The surface that the binder covers on this bacterial YdhG-like domain-containing protein is a patch of strands and the loops around them. It mixes tyrosines and prolines, which offer rings to pack against, with histidines, serines and lysines, which offer polar partners. The binder is an 87-residue miniprotein that meets the patch mainly with its own strands and one helix. All structures here are predicted, and every verdict on binding is computed from their interfaces, not measured.

Target sequence: MALTEFKTIDDYLASLSEENKAGVRAICDAIKRAVPEAEGVISYQIPAFRHNGGWIFYVSAHKDHYSLSCPPPIPSFEAFKDELARYAKTKSALKLPKKELLPIRLIETMAALHARYNLEQAGKKRGKA

Starting binder sequence: SEYVMVYVQGEGTDAEAEFEMEITKKDQKELEKEIEKILAKREKSSGKKLVKLLKEYAKKAKKTKIKIKNPEELNQPVTAFEFDYSQ

The predicted pose of the binder on its target:
């Protein structure tokens, strides 16, 4: 059985329960507030935000958590190691339990750090000569 | 060669898989297309199909690191993403 392919973040949100929709929307809004210039797209059938040639976060809803994902290296995982110690993580994903309040200000700070990191990497490519 | 990470997570269980592989640019581009195709269908078999695909690429890879949790619960739709981070 095939389902409809998502083309926009709104398509993804429409597929979610009201609880999951609210959580994903809150996370996406936090990323956009922190990085207004970020482009929100669908990538791998989930919301993703990019800026200056690099990814900030992929966002998805699961049974008991939301995932914030990004290709390694993920500068915020080291920079905010103490603040993130309470959450389950993989090399590429942070798991935010649905039963807890979302750490909105931390998400904003992490997104801003990733945007600055992406800008610095883009400058290194241009200025390496 | 490209360094590729693929993270797979089940939508209703604790099942997950993480693959790190060193593969060619040609294989990375083809893998990306195949992952997107599987994800767009969102079928009962999608999780198992995706992990099977990733294992096939891992066999061809120069270097691999594989972590799989609760593989018996992957017969379901999954969320996944793939990153090329060799650049």
């Amino acid at each position: 059985m095939a389902l409809t392919e998502f083309k926009t973040i709104d398509d993804y949100l429409a597929s979610l329960s009201e609880e999951n929709k609210a959580g994903v929307r809150a996370i996406c809004d936090a990323i956009k507030r922190a990085v207004p210039e970020a482009e929100g797209v669908i990538s791998y059938q989930i919301p993703a935000f990019r800026h200056n040639g690099g990814w900030i976060f992929y966002v998805s809803a699961h049974k008991d958590h939301y995932s914030l994902s990004c290709p390694p290296p993920i500068p915020s995982f080291e920079a905010f190691k103490d603040e993130l110690a309470r959450y389950a993580k993989t090399k590429s994903a942070l798991k935010l339990p649905k039963k807890e309040l979302l750490p909105i200000r931390l998400i904003e700070t992490m997104a801003a750090l990733h945007a600055r990191y992406n800008l610095e990497q883009a400058g290194k490519k241009r200025g390496k000569a | 060669s490209e360094y590729v990470m693929v993270y797979v997570q089940g939508e209703g269980t604790d099942a997950e898989a993480e693959f790190e592989m060193e593969i060619t640019k040609k294989d990375q581009k083809e893998l990306e297309k195949e992952i997107e195709k599987i994800l767009a269908k969102r079928e009962k078999s999608s999780g198992k199909k995706l992990v099977k695909l990733l294992k096939e690429y891992a066999k061809k890879a120069k270097k691999t690191k594989i972590k799989i949790k609760n593989p018996e619960e992957l017969n379901q739709p999954v969320t996944a993403f793939e990153f090329d981070y060799s650049q």

Each round makes one or two replacements in the template, the best design so far, and compares the result with it. The starting binder is the first template.

The first round changes binder lysine 65 to phenylalanine. The lysine lies on the third strand, close to the like charge of target Lys91. With this replacement applied, predicted binding is maintained, and the template stays. The phenylalanine finds no steady partner, and the binder shifts, trading some hydrogen bonds for others. Any relief from charge repulsion may be offset by that rearrangement.

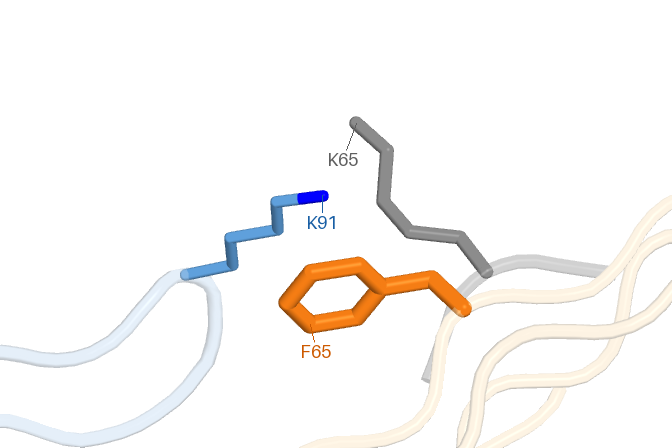
Binder lysine 65 to phenylalanine near target Lys91, with the old side chain in gray, the new one in orange and target residues in blue. These views use one predicted model apiece and draw its polar contacts as dashes; the text goes by what most predictions agree on, which may be fewer bonds.

Next comes binder glutamate 43 to glutamine, at a loop position that only grazes target Met1. After this replacement, the model shows about the same affinity as the template, which is kept. The glutamine rests against target Ala2. A charge at this edge of the site seems to matter little.

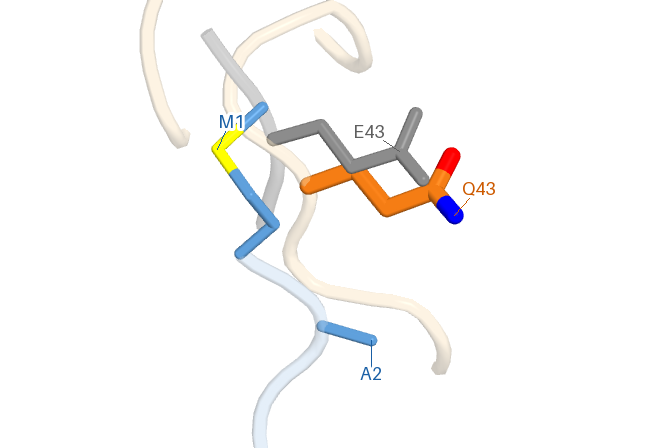
Binder glutamate 43 to glutamine, with target Met1 and Ala2.

The third round pairs binder glutamate 32 to lysine, on the helix, with glutamate 82 to isoleucine, on the fourth strand. Both glutamates lie against target Tyr44, and Glu82 hydrogen-bonds to it through both backbone and side chain. With the pair in place, predicted binding is far stronger, and this design becomes the template. Both new residues pack on the tyrosine, and Ile82 keeps the backbone bond. The aromatic ring may prefer hydrocarbon neighbors to two acidic groups, although the credit cannot be divided between the replacements.

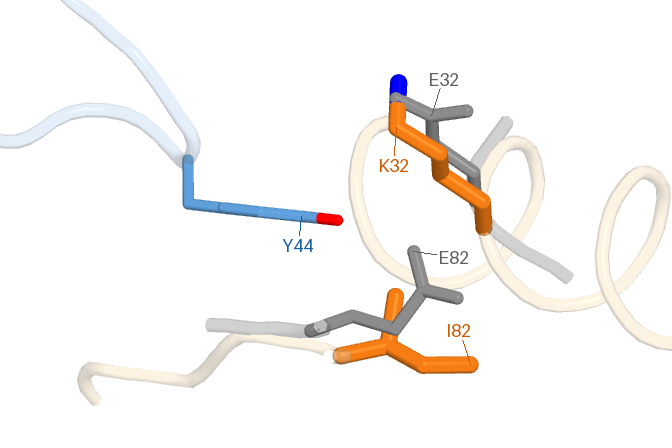
Binder glutamate 82 to isoleucine and glutamate 32 to lysine, around target Tyr44.

The same strand position then goes from isoleucine 82 to valine. The binder's isoleucine holds target Tyr44 through packing and its backbone hydrogen bond. With valine applied, computed binding is reduced, so isoleucine stays. Valine still touches the ring, but the backbone bond disappears. One carbon less may be enough to change how the strand sits against the tyrosine.

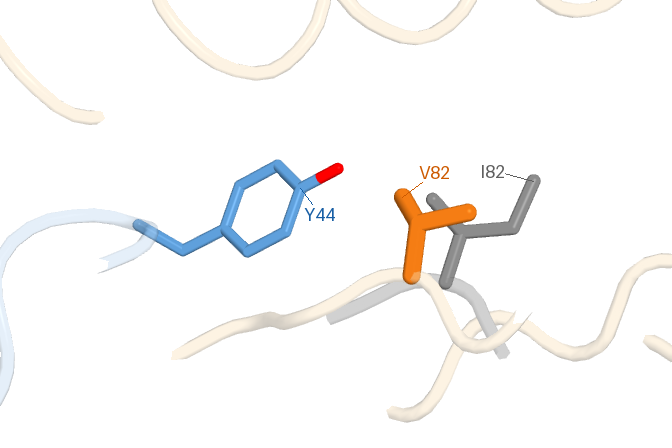
Binder isoleucine 82 to valine, beside target Tyr44.

Round five changes binder glutamine 9 to threonine. From the first strand, the glutamine packs on target His62 and hydrogen-bonds to target His65 and Ser67. After this replacement, the binder shows a large predicted loss in affinity, and the template is unchanged. Threonine packs on and bonds to His62 but loses the other two partners. It is polar too, yet probably too short to reach them.

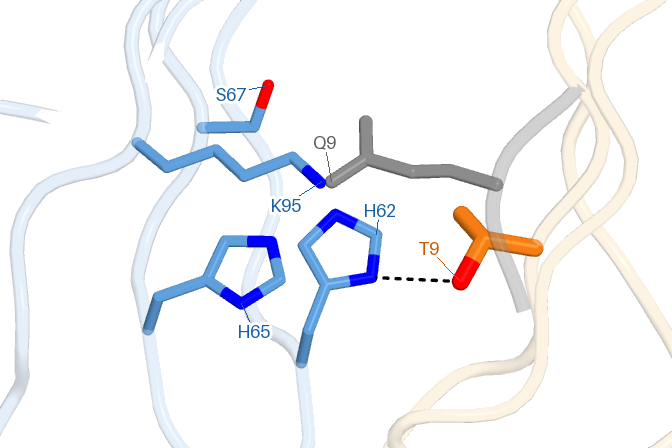
Binder glutamine 9 to threonine, with target His62, His65, Ser67 and Lys95.

The following round combines binder glutamate 18 to leucine with glutamate 36 to histidine. Glu18, on the second strand, brushes target Thr90 and Lys91, while Glu36, on the helix, packs on target Tyr44. With both in place, modelled binding is far weaker than for the template, and neither is kept. The leucine has no lasting contact, and the histidine still meets Tyr44. Removing two negative charges may be costly against a lysine-bearing surface, but the contacts do not show which replacement is responsible.

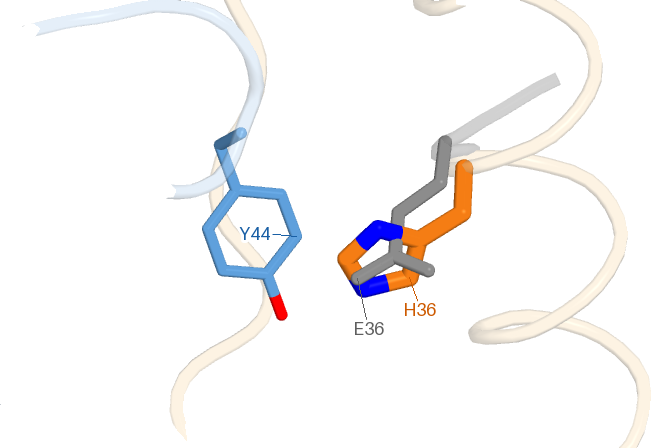
Binder glutamate 36 to histidine, beside target Tyr44.

Round seven changes binder glutamate 36 to valine alone, again altering a neighbor of target Tyr44. With this replacement applied, predicted binding is reduced, and the glutamate remains. Valine also packs on the tyrosine, while the binder's Arg42 loses touch with target Phe6. The cause is unclear, though glutamate's length or charge may suit the spot. Hydrocarbon does not seem to help everywhere around this ring.

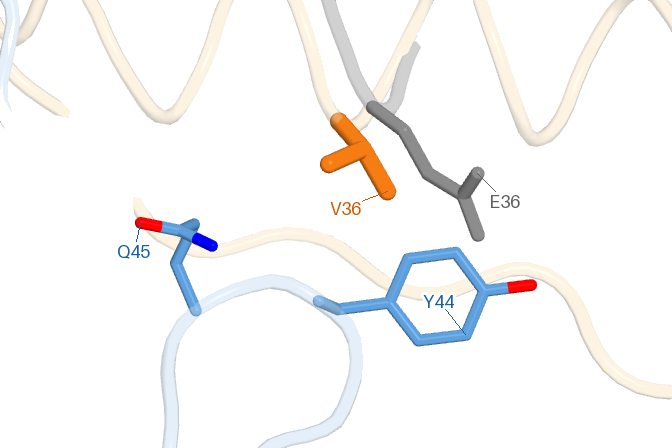
Binder glutamate 36 to valine, with target Tyr44 and Gln45.

Back on the fourth strand, the replacement is binder phenylalanine 83 to leucine. The phenyl ring nestles among target Tyr58, Cys70, Pro71, Pro72 and Ser92. After the change, the model shows a large loss in affinity relative to the template, which stands. Leucine reaches only the prolines, and the neighboring binder Ile82 loses its backbone bond to target Tyr44. A broad, flat ring probably fills this hollow in a way that a smaller, branched side chain cannot.

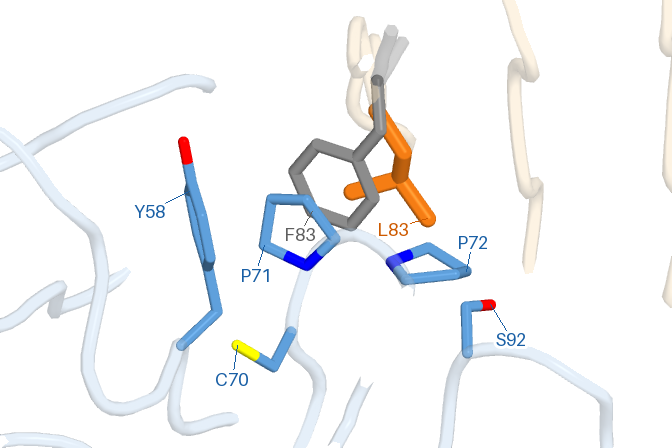
Binder phenylalanine 83 to leucine, among target Tyr58, Cys70, Pro71, Pro72 and Ser92.

Round nine tries binder glutamine 9 to tyrosine, replacing the side chain that rests on target His62 and bonds to target His65 and Ser67. With tyrosine in place, predicted binding is far weaker, and the template keeps glutamine. The ring packs on His62 and gains a hydrogen bond to target Ser60, but both original bonds vanish. Since short and long substitutes both fail, the likely requirement is an amide at the right distance, able to donate and accept hydrogen bonds.

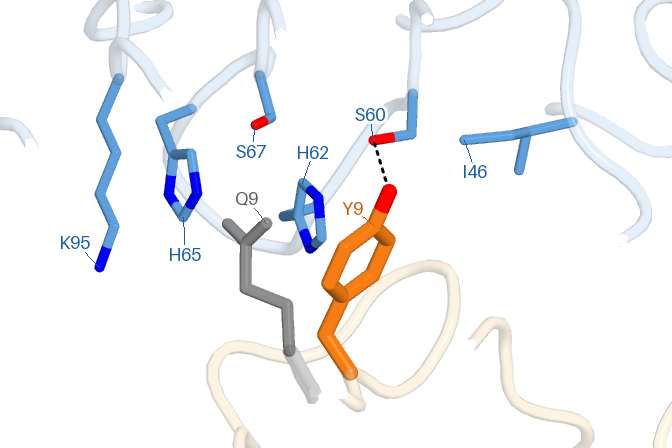
Binder glutamine 9 to tyrosine, with target Ser60, His62, His65 and Ser67 among the residues drawn.

The next replacement is binder threonine 79 to leucine, on the fourth strand, where the threonine packs on target Ile46. With leucine applied, computed binding is sharply reduced, and it is not carried forward. Leucine still touches Ile46, and the binder's Val78 now meets target His62, so the contacts offer no clear explanation. Threonine's compact, branched shape favors strands and may fit this space better.

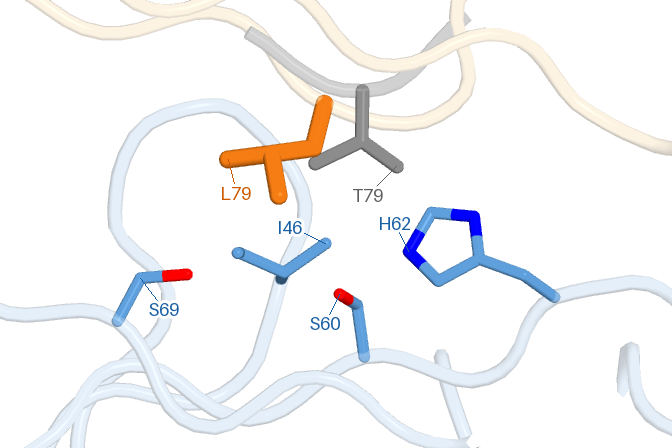
Binder threonine 79 to leucine, with target Ile46, Ser60, His62 and Ser69.

Round eleven changes binder alanine 40 to isoleucine, on the helix. The alanine makes only glancing contact with target Thr4, Glu5 and Gln45. After this replacement, the binder shows a predicted gain in affinity and becomes the new template. Isoleucine packs on target Leu3, Thr4 and Gln45, although binder Ile35 leaves target Tyr44. The larger side chain probably fills a gap beside the target's N-terminal stretch that a methyl group leaves open.

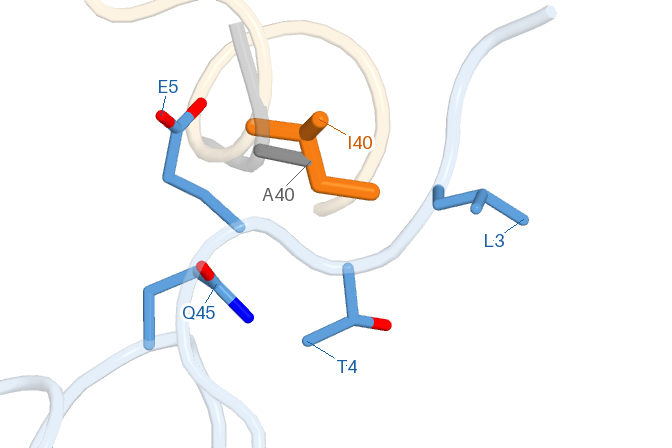
Binder alanine 40 to isoleucine, with target Leu3, Thr4, Glu5 and Gln45.

Another round joins binder arginine 42 to tyrosine with isoleucine 82 to aspartate. The loop arginine skims target Phe6, and the isoleucine packs on and backbone-bonds to target Tyr44. With both in place, modelled binding is far weaker than for the template, so both are dropped. The new tyrosine touches target Ala2, but the aspartate has no stable partner. The binder shifts, and its residues 9 to 11 lose hydrogen bonds to target Ser67, His62 and Lys63. A short, charged group at 82 is a plausible cause, given the result with valine, but it is not tested alone.

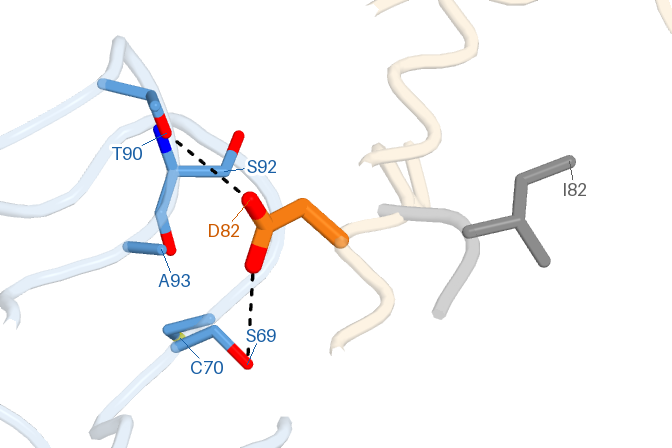
Binder isoleucine 82 to aspartate, with the old binder laid onto the new pose, near target Ser69, Cys70, Thr90, Ser92 and Ala93.

Round thirteen changes binder glutamate 20 to threonine, on the second strand. The glutamate lies against target Lys91 and forms a salt bridge with it. With threonine applied, predicted binding is enhanced, and this design takes over as the template. Threonine hardly reaches the lysine, and binder Met5 also lets go of it, so the contacts do not account for the gain. An exposed salt bridge can be worth little in water, and threonine may steady the strand.

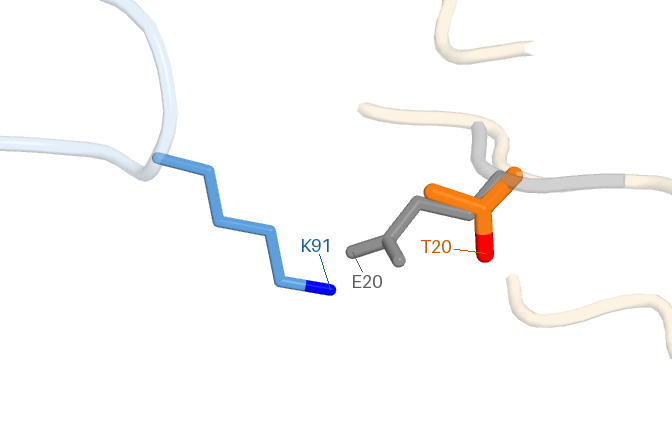
Binder glutamate 20 to threonine, beside target Lys91.

Then come binder glutamate 16 to leucine and lysine 65 to arginine together. Glu16, on the second strand, forms a salt bridge with target Lys95, and Lys65 sits near target Lys91. After these replacements, the binder shows a large computed loss in affinity, and the template is retained. Neither new residue holds a steady contact. The binder moves, pulling its Met5 off target Pro72 and Ser92 and its Gln9 off target His62. The lost salt bridge is a reasonable suspect, though the arginine may contribute.

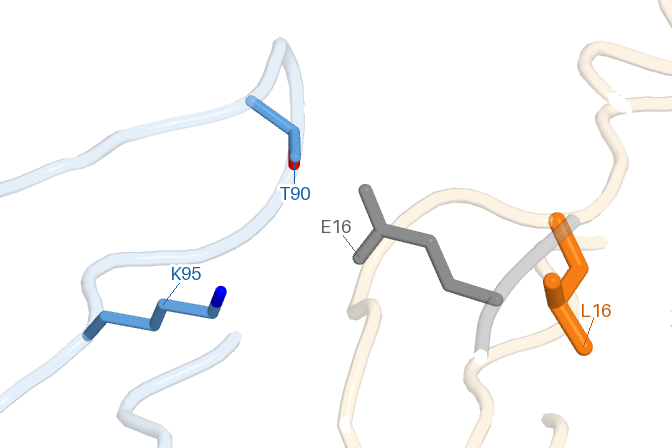
Binder glutamate 16 to leucine, with target Thr90 and Lys95.

Round fifteen repeats binder glutamine 9 to tyrosine on the updated template, where glutamine still contacts target His62, His65 and Ser67. With tyrosine in place, predicted binding is again far weaker, and glutamine stays. Only the packing on His62 survives, and the adjacent binder Gly10 loses its backbone bond to that histidine. Gains elsewhere apparently do not relax the need for the amide.

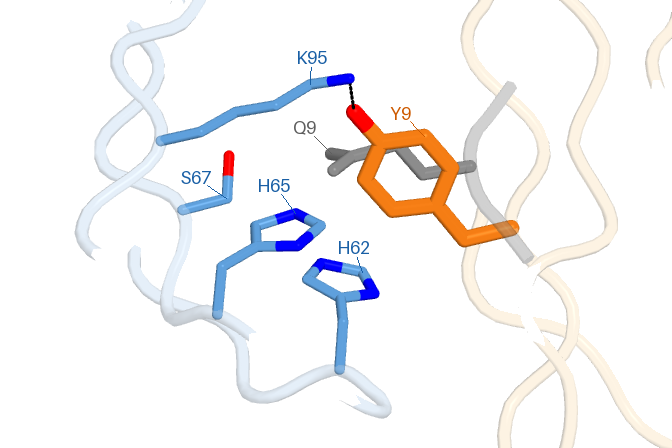
Binder glutamine 9 to tyrosine on the updated template, with target His62, His65, Ser67 and Lys95.

Round sixteen combines binder isoleucine 40 to leucine with lysine 65 to glutamine. In this template the isoleucine packs on target Glu5 and Gln45, and the lysine remains near target Lys91. With both applied, predicted binding is maintained, and the template does not change. Leucine keeps the packing and adds a backbone hydrogen bond to target Thr4, while glutamine only skirts Lys91. Unless opposing effects cancel, position 40 seems to accept either bulky isomer, and neutralizing position 65 again brings no evident benefit.

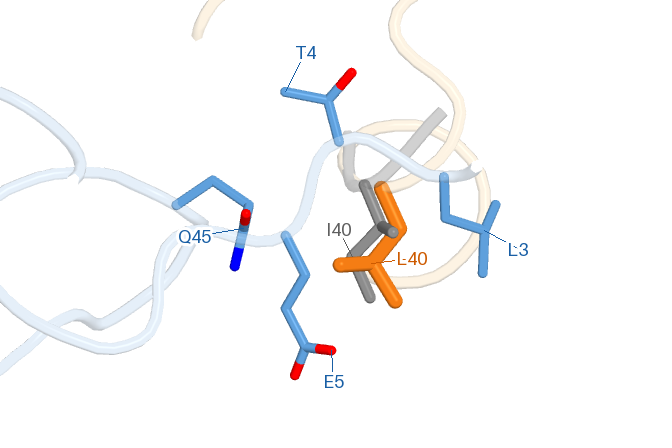
Binder isoleucine 40 to leucine, with target Leu3, Thr4, Glu5 and Gln45.

The best design overall is the template from round thirteen, which carries glutamate 20 to threonine, glutamate 32 to lysine, alanine 40 to isoleucine and glutamate 82 to isoleucine. It has a confidently modelled interface and is predicted to bind far better than the starting binder.

Final binder sequence: SEYVMVYVQGEGTDAEAEFTMEITKKDQKELKKEIEKILIKREKSSGKKLVKLLKEYAKKAKKTKIKIKNPEELNQPVTAFIFDYSQ

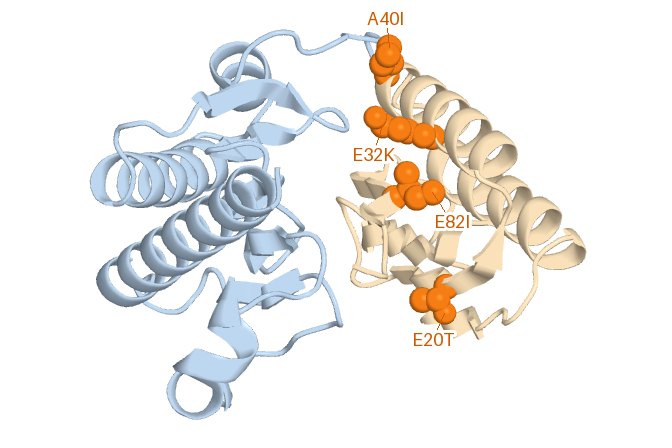
The whole final complex, with the target in pale blue, the binder in pale orange and the side chains that differ from the start as orange spheres.

For this target, the predictions favor a binder with an aromatic ring at position 83, set among target Tyr58, Cys70 and the prolines, and a glutamine at 9 that bonds to target His65 and Ser67. Around target Tyr44 they favor isoleucine at binder position 82, with its backbone bond intact, together with lysine at 32 and glutamate at 36. They also prefer a bulky aliphatic side chain at 40, against target Gln45 and the N-terminal stretch, and compact threonines at 20 and 79. Binder Glu16 is probably worth keeping opposite target Lys95, whereas the salt bridge from position 20 appears dispensable, and removing the charge at 43 or 65 changes little. The predictions argue against shrinking the side chains at 82 and 83, putting leucine at 79 or valine at 36, and trading the amide at 9 for a short hydroxyl group or a large ring.